The target is the specificity (S) subunit of a restriction endonuclease from Candidatus Saccharibacteria, and the sequence used here may be one domain of it. In type I restriction enzymes, this subunit recognises the DNA sequence. The site is a surface made of helices, where greasy side chains sit among charged and polar ones. The binder is a small helical protein of 76 residues. Every structure here, and every shift in binding, comes from a structure-prediction model's calculation and not from a laboratory measurement.

Target sequence: MKKALSDICYYVSDKIPVKQVRLDDYVSTENLLQNRGGLSVASKLPPSGKVTAFQAGDALVSNIRPYFKKIWLADRSGGASNDVLVFRKLNDNICEKYLYYILADDRFFAFSTASASGSKMPRGDKSQIMNYPVKLPPLEVQKKITDILSSLDEKIELNRRMNETLEQLGQALFRHYFVDKTKQSNGNIQTIPLGKKFHLKRGRSLQARDMICGDTPVISGGLKPAGFHNEANTTAPVITISASGANAGFVSVWGEPVWSADSSYIDSTITKYVYTYYLFLKNKQKEIYDMQTGSGQPHIYPKHIELLEIADLSDCEFNGFEQRVRPLFDMIHENKKQIDYLSNIRDLLLPKLISGEIEV

Starting binder sequence: DDDDEEYEDAIAKVAERLLEYIREYRDSDNSFFSLEQFLQALEMLYDLLKENGGDEEIVKKVKAEMAEYEKEIRKQ

Computed backbone of the complex, before any changes:
């Protein structure tokens, strides 16, 4: 007998007043992260009304643009907006983590996308989604599958949180030595435009059809690499700044050479103090976004970045700070490599374990 | 003043998070970070706390964790 998603779970329809929901426990399509990235903290609650009541063990899936693959396994209770589907197991024949991994599969998101209607913000069809075909092995097999996948996901999340904390430490160090000392100097330490220190270089266009198989990230206007190539046009470490699109001005740093395409860069051929300037630019990230020009296609030009003011400290002071934070960024880069490695393993295993191609 | 207190609070929050994550790494049998890397991060945090008059309780926790890593490194 064929099983459908409706045979193993249902949509939660219980409501609670939004006033009973803490901001940290509110879930909308905005704070669900793409590509199974989990949940971030919401920017605000709805001003009034009721939201779907969810509990620990529920799987929350954004129903807006299902190809964004926004899903979260709840570890607590809270409230979800109407555009978030809340799936709960129907009975004891399915474990909650196994339901989560069924819904986290690319095949589920493709099925939901195929059901979607609307041109700009397609929504999955709730009724059609419940027709998604599923295989339901015995509970002991479900637990073996989820133990493998969750151990990988737990290590990925641990490394992500560690990198957030290490970056926050770097920002605290930067604020202490550059921002607070400049403020406490009573004008003895002046600021200088960044363009008096160096000039940013522009990347070179590289279309997907011209990319040759390799491991070098290609950095364009998005938040993630556009692809991979066999060649770099930068020398590590390197800062990239997205040049165009909705995320124009997004500041990143890389411990490996990259191909800068639709981005500007500051690499080790331009300055010895890449991590120091990264922390400076990241401290200015909101200001950089505010510099976007162009109503239809936002852009950030190197000349705008070069106008940003930095404390005019000595070369000795820049060098001292750079040497102090370098081990911190070494840890950050190693964590990024481990996240990529574990993510690749998880992505290879998930569909094969759920389909039964790999037996446990 | 007020800016200094806000900054000290931010450092204290970073310290609590880093200690929590380091403990989680120890509990998870994490083999891809060296003991020396964890010690370096703790030393940076300790120096920052000392220079900014950090809360005595957090300073004590960081120092205790550093001592644990130093012992583990000597066993190698």
């Amino acid at each position: 007998m064929k099983k459908a998603l409706s045979d193993i779970c249902y949509y939660v329809s219980d409501k609670i007043p939004v006033k009973q929901v803490r901001l940290d426990d509110y879930v909308s399509t905005e704070n669900l992260l793409q590509n199974r990235g989990g949940l971030s903290v919401a920017s605000k609650l709805p001003p009034s009304g009721k939201v779907t009541a969810f509990q620990a063990g529920d799987a929350l899936v954004s129903n807006i643009r299902p190809y964004f693959k926004k899903i979260w396994l709840a570890d607590r209770s809270g409230g979800a907006s109407n555009d978030v589907l809340v799936f709960r197991k129907l009975n004891d024949n399915i474990c909650e983590k196994y339901l989560y991994y069924i819904l986290a599969d690319d095949r589920f998101f493709a099925f939901s996308t195929a059901s979607a209607s609307g041109s700009k913000m397609p929504r999955g069809d709730k009724s059609q989604i419940m027709n998604y075909p599923v295989k339901l092995p015995p509970l002991e097999v479900q637990k073996k599958i989820t133990d493998i996948l969750s151990s990988l996901d737990e290590k990925i999340e641990l490394n992500r949180r560690m990198n957030e904390t290490l970056e926050q430490l770097g920002q605290a160090l930067f604020r202490h030595y550059f921002v607070d000392k400049t403020k406490q100097s009573n004008g003895n330490i002046q600021t200088i435009p960044l363009g008096k220190k160096f000039h940013l270089k522009r990347g070179r266009s590289l279309q997907a059809r011209d990319m040759i198989c390799g491991d070098t990230p290609v950095i364009s206007g998005g938040l993630k690499p556009a692809g991979f190539h066999n060649e770099a046009n930068t020398t590590a470490p390197v800062i990239t700044i997205s040049a165009s699109g909705a995320n124009a001005g997004f500041v990143s740093v890389w411990g490996e050479p990259v191909w800068s395409a639709d981005s500007s860069y500051i690499d080790s051929t331009i300055t010895k103090y890449v991590y120091t300037y990264y922390l400076f630019l990241k401290n200015k990230q909101k200001e950089i976004y505010d510099m976007q020009t162009g109503s239809g296609q936002p852009h950030i030009y190197p000349k705008h970045i070069e106008l940003l003011e930095i404390a005019d400290l000595s070369d000795c002071e820049f060098n001292g700070f750079e040497q102090r934070v370098r081990p911190l960024f070494d840890m950050i880069h190693e964590n990024k490599k481990q996240i990529d490695y574990l993510s690749n393993i998880r992505d290879l295993l998930l569909p094969k374990l759920i389909s039964g191609e790999i037996e446990v | 003043d007020d800016d200094d207190e806000e900054y000290e609070d931010a450092i204290a929050k970073v310290a609590e998070r880093l200690l929590e994550y380091i403990r989680e790494y120890r509990d998870s049998d994490n083999s891809f970070f060296s003991l020396e890397q964890f010690l370096q991060a703790l030393e940076m945090l300790y120096d920052l706390l000392k220079e900014n008059g950090g809360d005595e309780e957090i300073v004590k926790k960081v120092k205790a964790e550093m001592a644990e890593y130093e012992k583990e490194i000597r066993k190698q």

The target offers two helical stretches. One runs from about D147 to Q184 and includes L158, M162, L169, L173 and H176, with R161 and D180 as charged neighbours. The other, from R324 to Q338, adds P327, L328 and M331. The binder answers with helix 1, a loop around F32 and F33, and helix 2. Each candidate below is compared with the best design so far, which at first is the starting binder.

## Candidate 1: position 37

Binder Q37, on helix 2, rests against target M331. Which direction does predicted binding move with Q37->K?

Downward, plainly. The model no longer settles on a reliable placement, so K37 has no contacts worth reading. A likely reason is that lysine brings a full charge to a spot beside a greasy methionine, where glutamine is polar but neutral. The starting binder remains the best design so far.

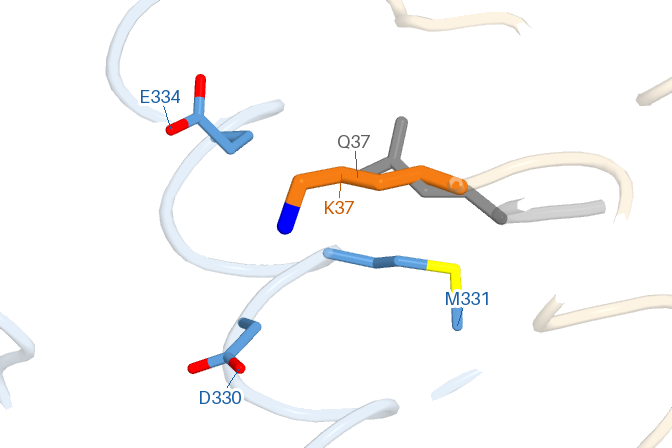
Close-up of Q37->K on the binder, old side chain gray and new one orange, with target residues D330, M331 and E334 in blue. The close-ups each come from a single predicted structure, whose polar contacts are dashed; a bond that most other predictions lack is treated as absent in the text.

## Candidate 2: positions 7 and 32

On helix 1, binder Y7 packs against target A172, R175 and H176 and hydrogen-bonds to the backbone of A172. In the loop, F32 lies against N159 and Q338. Can you tell how predicted binding shifts, if at all, with the Y7->L/F32->L variant?

It shifts downward, again plainly, and the binder's placement becomes uncertain. Leucine is greasy but has no aromatic ring, and it lacks tyrosine's hydroxyl, which may be what this surface misses. The two substitutions arrive together, so neither can be singled out. The starting binder stays in front.

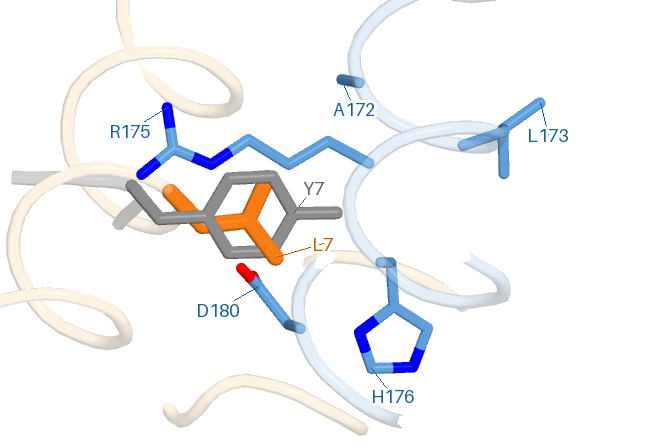
Close-up of Y7->L, with the variant laid onto the earlier design's pose and target residues A172, L173, R175, H176 and D180 drawn.

## Candidate 3: position 17

Binder R17, on helix 1, hydrogen-bonds to target Q168. Does R17->V leave the predicted affinity intact?

No, predicted affinity drops, and the binder loses its dependable pose. Valine can neither hydrogen-bond through its side chain nor carry charge, so the link to Q168 has no replacement; that probably contributes. The substitution is not kept.

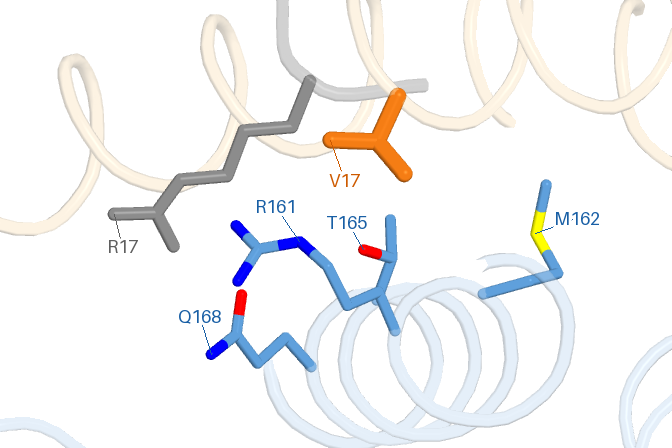
Close-up of R17->V, with target residues R161, M162, T165 and Q168 drawn.

## Candidate 4: position 45

Binder L45, on helix 2, only grazes target L169. Does L45->V make the binder bind the target better, as predicted?

No, predicted binding stays about the same. V45 makes no lasting contact of its own. Around it, L48 now packs on L169, while Y7 loses its hydrogen bond to the A172 backbone, D47 its salt bridge with R324, and E51 its hydrogen bond to H176. The small change fits a residue at the margin of the interface, where one greasy side chain replaces another. The starting binder is still the reference.

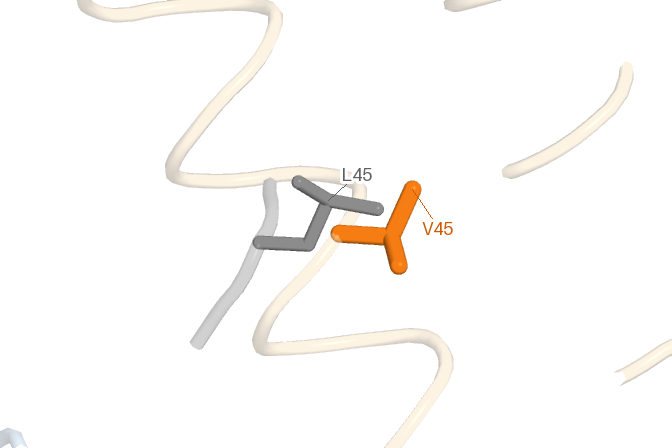
Close-up of L45->V, with the old binder laid onto the new pose and no target residue close enough to be drawn.

## Candidate 5: positions 3, 17 and 37

Binder D3, near the start of helix 1, forms a salt bridge with target K183. R17 holds Q168 and Q37 rests on M331, as before. Summarise the predicted binding consequence of D3->W/R17->Y/Q37->Y.

Reduced binding, by a plain margin, with no trustworthy placement to inspect. Positions 17 and 37 have each already lost ground when changed alone, to valine and to lysine, so either could be contributing here. The combination cannot say which substitution matters most, and none is carried forward.

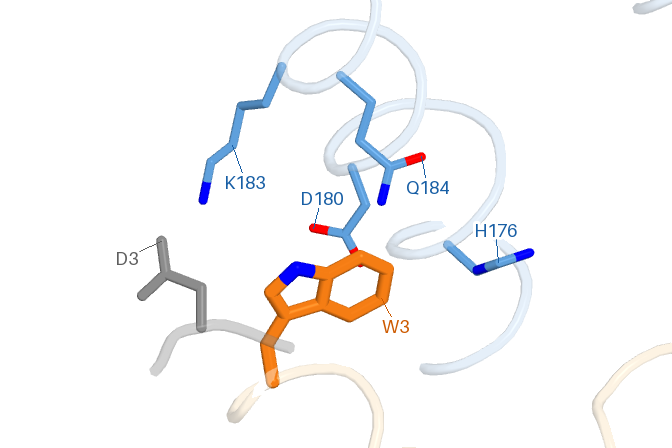
Close-up of D3->W, with target residues H176, D180, K183 and Q184 drawn.

## Candidate 6: positions 3, 7 and 32

This candidate again exchanges the aromatic residues that touch A172, R175 and H176 (Y7) and N159 and Q338 (F32), and also the aspartate paired with K183. Which direction does predicted binding move with D3->L/Y7->L/F32->L?

Downward, plainly, and the pose is again unreliable. The loss of two aromatic rings remains a plausible cause. What D3->L does by itself stays hidden, because it has only been seen in this company. The starting binder is kept.

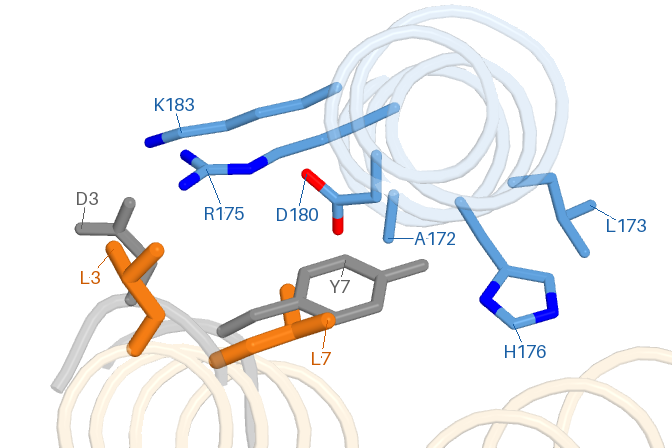
Close-up of Y7->L and D3->L, with the variant laid onto the earlier design's pose and target residues A172, L173, R175, H176, D180 and K183 drawn.

## Candidate 7: position 17

R17 still hydrogen-bonds to target Q168. Isoleucine is larger than valine but just as greasy. How does predicted binding shift, if at all, with the R17->I variant?

It shifts downward, plainly, and no firm pose emerges. The extra bulk does not make up for what arginine provides; like valine, isoleucine has no polar group to offer Q168. R17 stays.

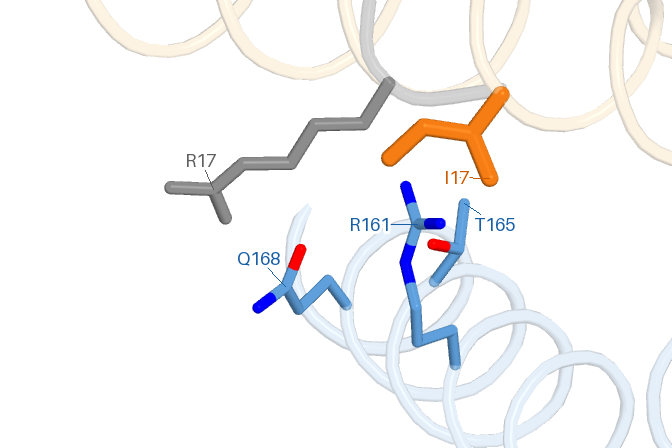
Close-up of R17->I, with target residues R161, T165 and Q168 drawn.

## Candidate 8: positions 21, 33 and 44

Binder Y21, on helix 1, packs on target R161, M162 and T165. F33, in the loop, lies against M331, E334 and N335. M44, on helix 2, covers P327 and L328. Does Y21->D/F33->Y/M44->Y leave the predicted affinity intact?

No, predicted affinity actually increases, by a plain margin. D21 hydrogen-bonds to T165 and still touches M162. Y33 hydrogen-bonds to N335 and packs on E334 and Q338. Y44 keeps its packing on P327 and L328 and hydrogen-bonds to the backbone of R324. The new side chains may help by pairing polar groups while keeping much of the packing, though the credit cannot be divided among them. Some older contacts go, including D47's salt bridge with R324. All three substitutions are carried forward as the best design so far.

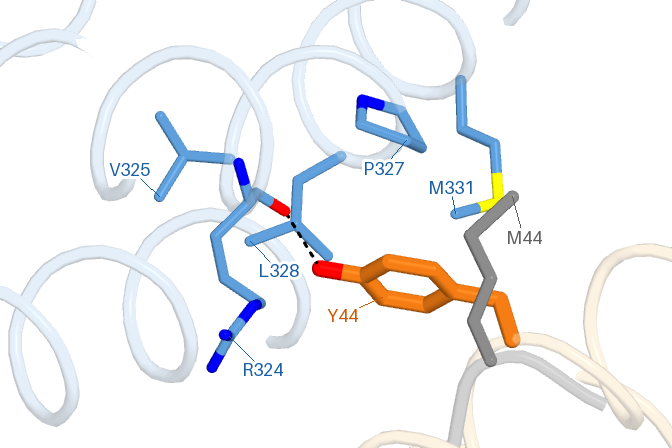
Close-up of M44->Y, with the old binder laid onto the new pose and target residues R324, V325, P327, L328 and M331 drawn.

## Candidate 9: position 3

In the new best design, binder D3 hydrogen-bonds to target Q184 instead of pairing with K183. Does D3->L make the binder bind the target better, as predicted?

Yes, predicted binding goes up, plainly. L3 packs on D180 and Q184, and D21 gains a salt bridge with R161. One likely reason is charge: aspartate would put a negative group near the negative D180, and leucine does not. D3->L joins the best design so far.

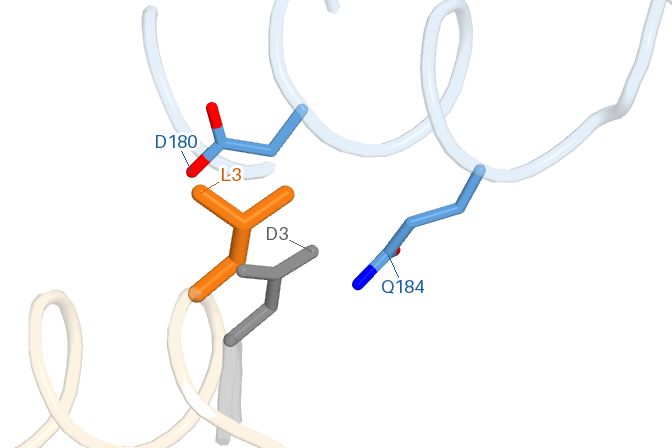
Close-up of D3->L, with target residues D180 and Q184 drawn.

## Candidate 10: position 17

In the current best, binder R17 packs on target T165. Lysine would keep the positive charge. Summarise the predicted binding consequence of R17->K.

Reduced binding, by a plain margin. K17 does hydrogen-bond to Q168, so neither that bond nor a positive charge is enough here. The contacts do not explain why arginine is preferred. R17 remains.

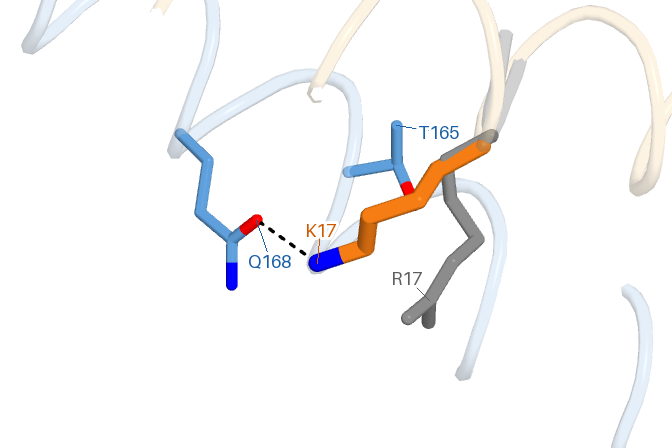
Close-up of R17->K, with target residues T165 and Q168 drawn.

## Candidate 11: position 40

Binder Q40, on helix 2, packed on target P327 in the starting design but has no lasting contact in the current best. Which direction does predicted binding move with Q40->R?

Downward, and by a large margin. R40 makes no lasting contact either, so the contacts leave the size of this drop unexplained. Q40 is kept.

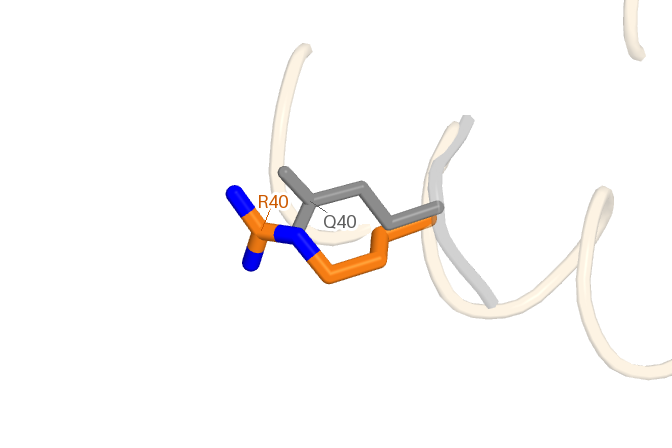
Close-up of Q40->R, with no target residue close enough to be drawn.

## Candidate 12: positions 3, 25 and 30

Binder L3 packs on target D180 and Q184. Y25, on helix 1, packs on K155, N159 and M162 and hydrogen-bonds to Q338. N30, in the loop, just brushes K155. How does predicted binding shift, if at all, with L3->D/Y25->D/N30->P?

It shifts downward, by a large margin, and the pose is lost. L3->D undoes a substitution that helped by itself, so it probably costs something. Y25->D also removes an aromatic ring from a well-packed spot. The share of each, and of N30->P, is unknown. None is carried forward.

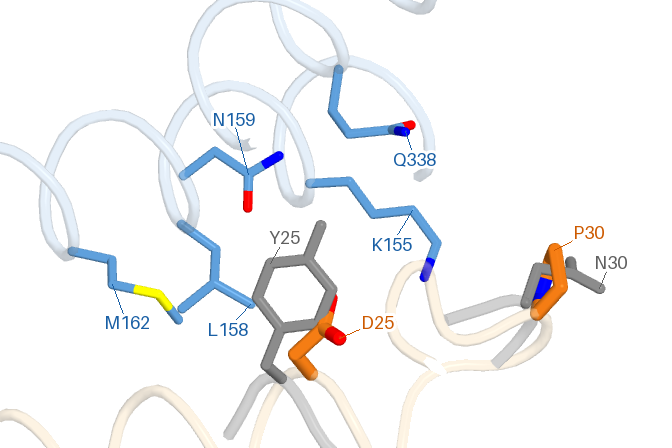
Close-up of Y25->D and N30->P, with target residues K155, L158, N159, M162 and Q338 drawn.

## Candidate 13: positions 22 and 25

Binder I22 skims target M162, while Y25 keeps its packing on K155, N159 and M162 and its hydrogen bond to Q338. Does I22->V/Y25->H leave the predicted affinity intact?

No, predicted affinity drops, plainly. H25 merely grazes L158, and V22 holds nothing steadily. Q37, F38 and Y44 pick up contacts elsewhere, without rescuing the prediction. Histidine's smaller ring may cover less of this surface than tyrosine's, but the pair was not separated. The best design so far is unchanged.

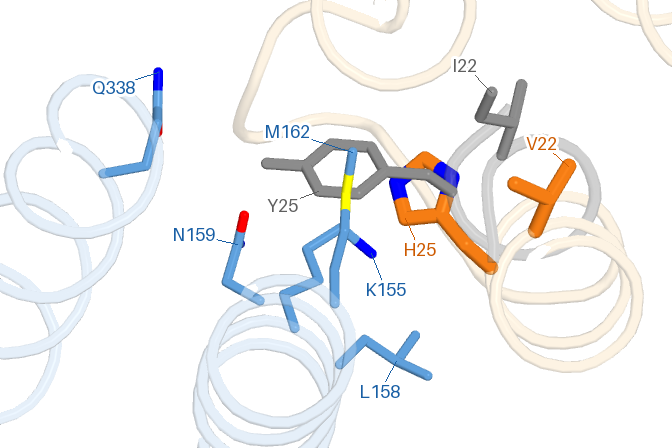
Close-up of Y25->H and I22->V, with target residues K155, L158, N159, M162 and Q338 drawn.

## Candidate 14: position 51

Binder E51, on helix 2, forms a salt bridge with target R324. Aspartate has the same charge on a shorter side chain. Does E51->D make the binder bind the target better, as predicted?

No, it is predicted to bind worse, by a large margin. D51 still forms the salt bridge with R324, so the listed contact does not account for the loss. The shorter reach may make that pairing less favourable. E51 stays.

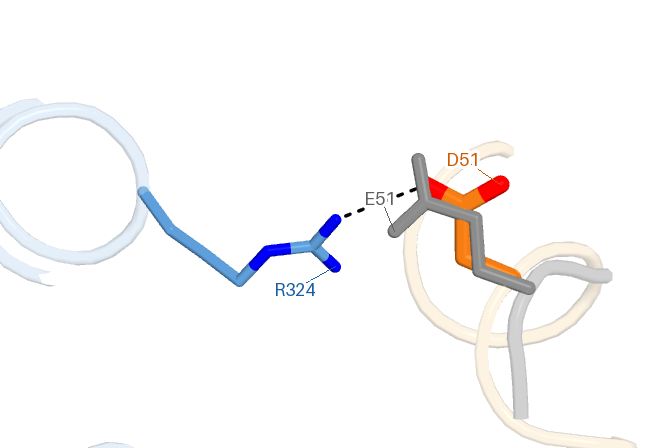
Close-up of E51->D, with target residue R324 drawn.

## Candidate 15: positions 45 and 52

Binder L45 has no lasting contact in the current best, and N52, on helix 2, only brushes target H176. Summarise the predicted binding consequence of L45->V/N52->E.

Enhanced binding, by a large margin. E52 hydrogen-bonds to Y177, V45 lightly touches L169, and Y25 now reaches E154. Since L45->V alone changed little in the starting binder, N52->E may bring most of the gain, perhaps through its new bond to Y177. It was never tried alone, so this stays an inference. Both substitutions are carried forward.

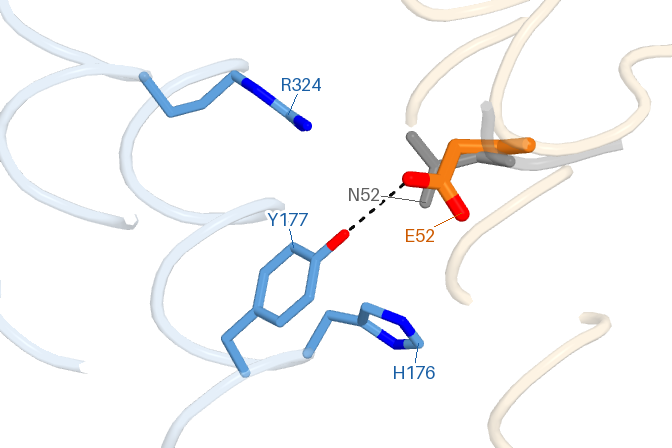
Close-up of N52->E, with target residues H176, Y177 and R324 drawn.

## The final design

The last candidate is the best overall, predicted to bind far better than the starting binder. It carries D3->L, Y21->D, F33->Y, M44->Y, L45->V and N52->E.

Final binder sequence: DDLDEEYEDAIAKVAERLLEDIREYRDSDNSFYSLEQFLQALEYVYDLLKEEGGDEEIVKKVKAEMAEYEKEIRKQ

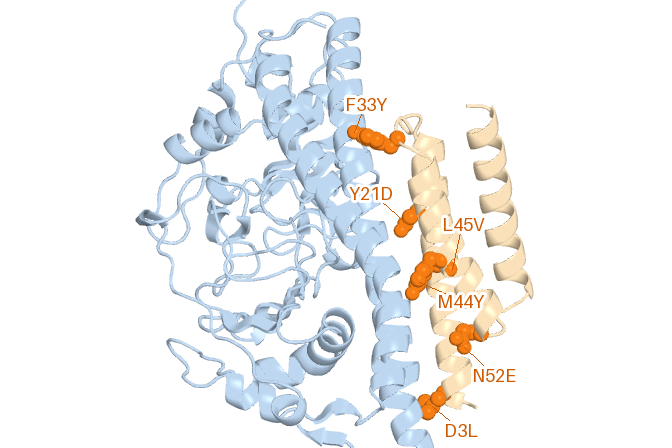
The whole final complex, target pale blue and binder pale orange, with the side chains that differ from the start shown as orange spheres.

## What this target wants from a binder

The predictions favor a binder that covers the greasy patches and also satisfies the polar groups around them. On helix 1, position 17 calls for arginine: valine, isoleucine and lysine each lose on their own. Position 3 favors leucine beside D180 and Q184, once positions 21, 33 and 44 have changed. Tyrosine suits positions 7 and 25 and phenylalanine suits 32, though their replacements were only tested in groups.

On helix 2, Y44 combines packing on P327, L328 and M331 with a hydrogen bond to the R324 backbone; its gain came together with D21 and Y33. Glutamine is favored at 37, where the final model has it bonding to K155, N159 and N335, and at 40. Glutamate is favored at 51, facing R324, and probably at 52, near Y177. Position 45 accepts leucine or valine.

The predictions advise against adding positive charge at 37 or 40, shortening E51, or replacing R17, even with another positive residue. They also caution against trading the aromatic residues at 7, 25 and 32 for smaller side chains, with the doubt that grouped substitutions leave.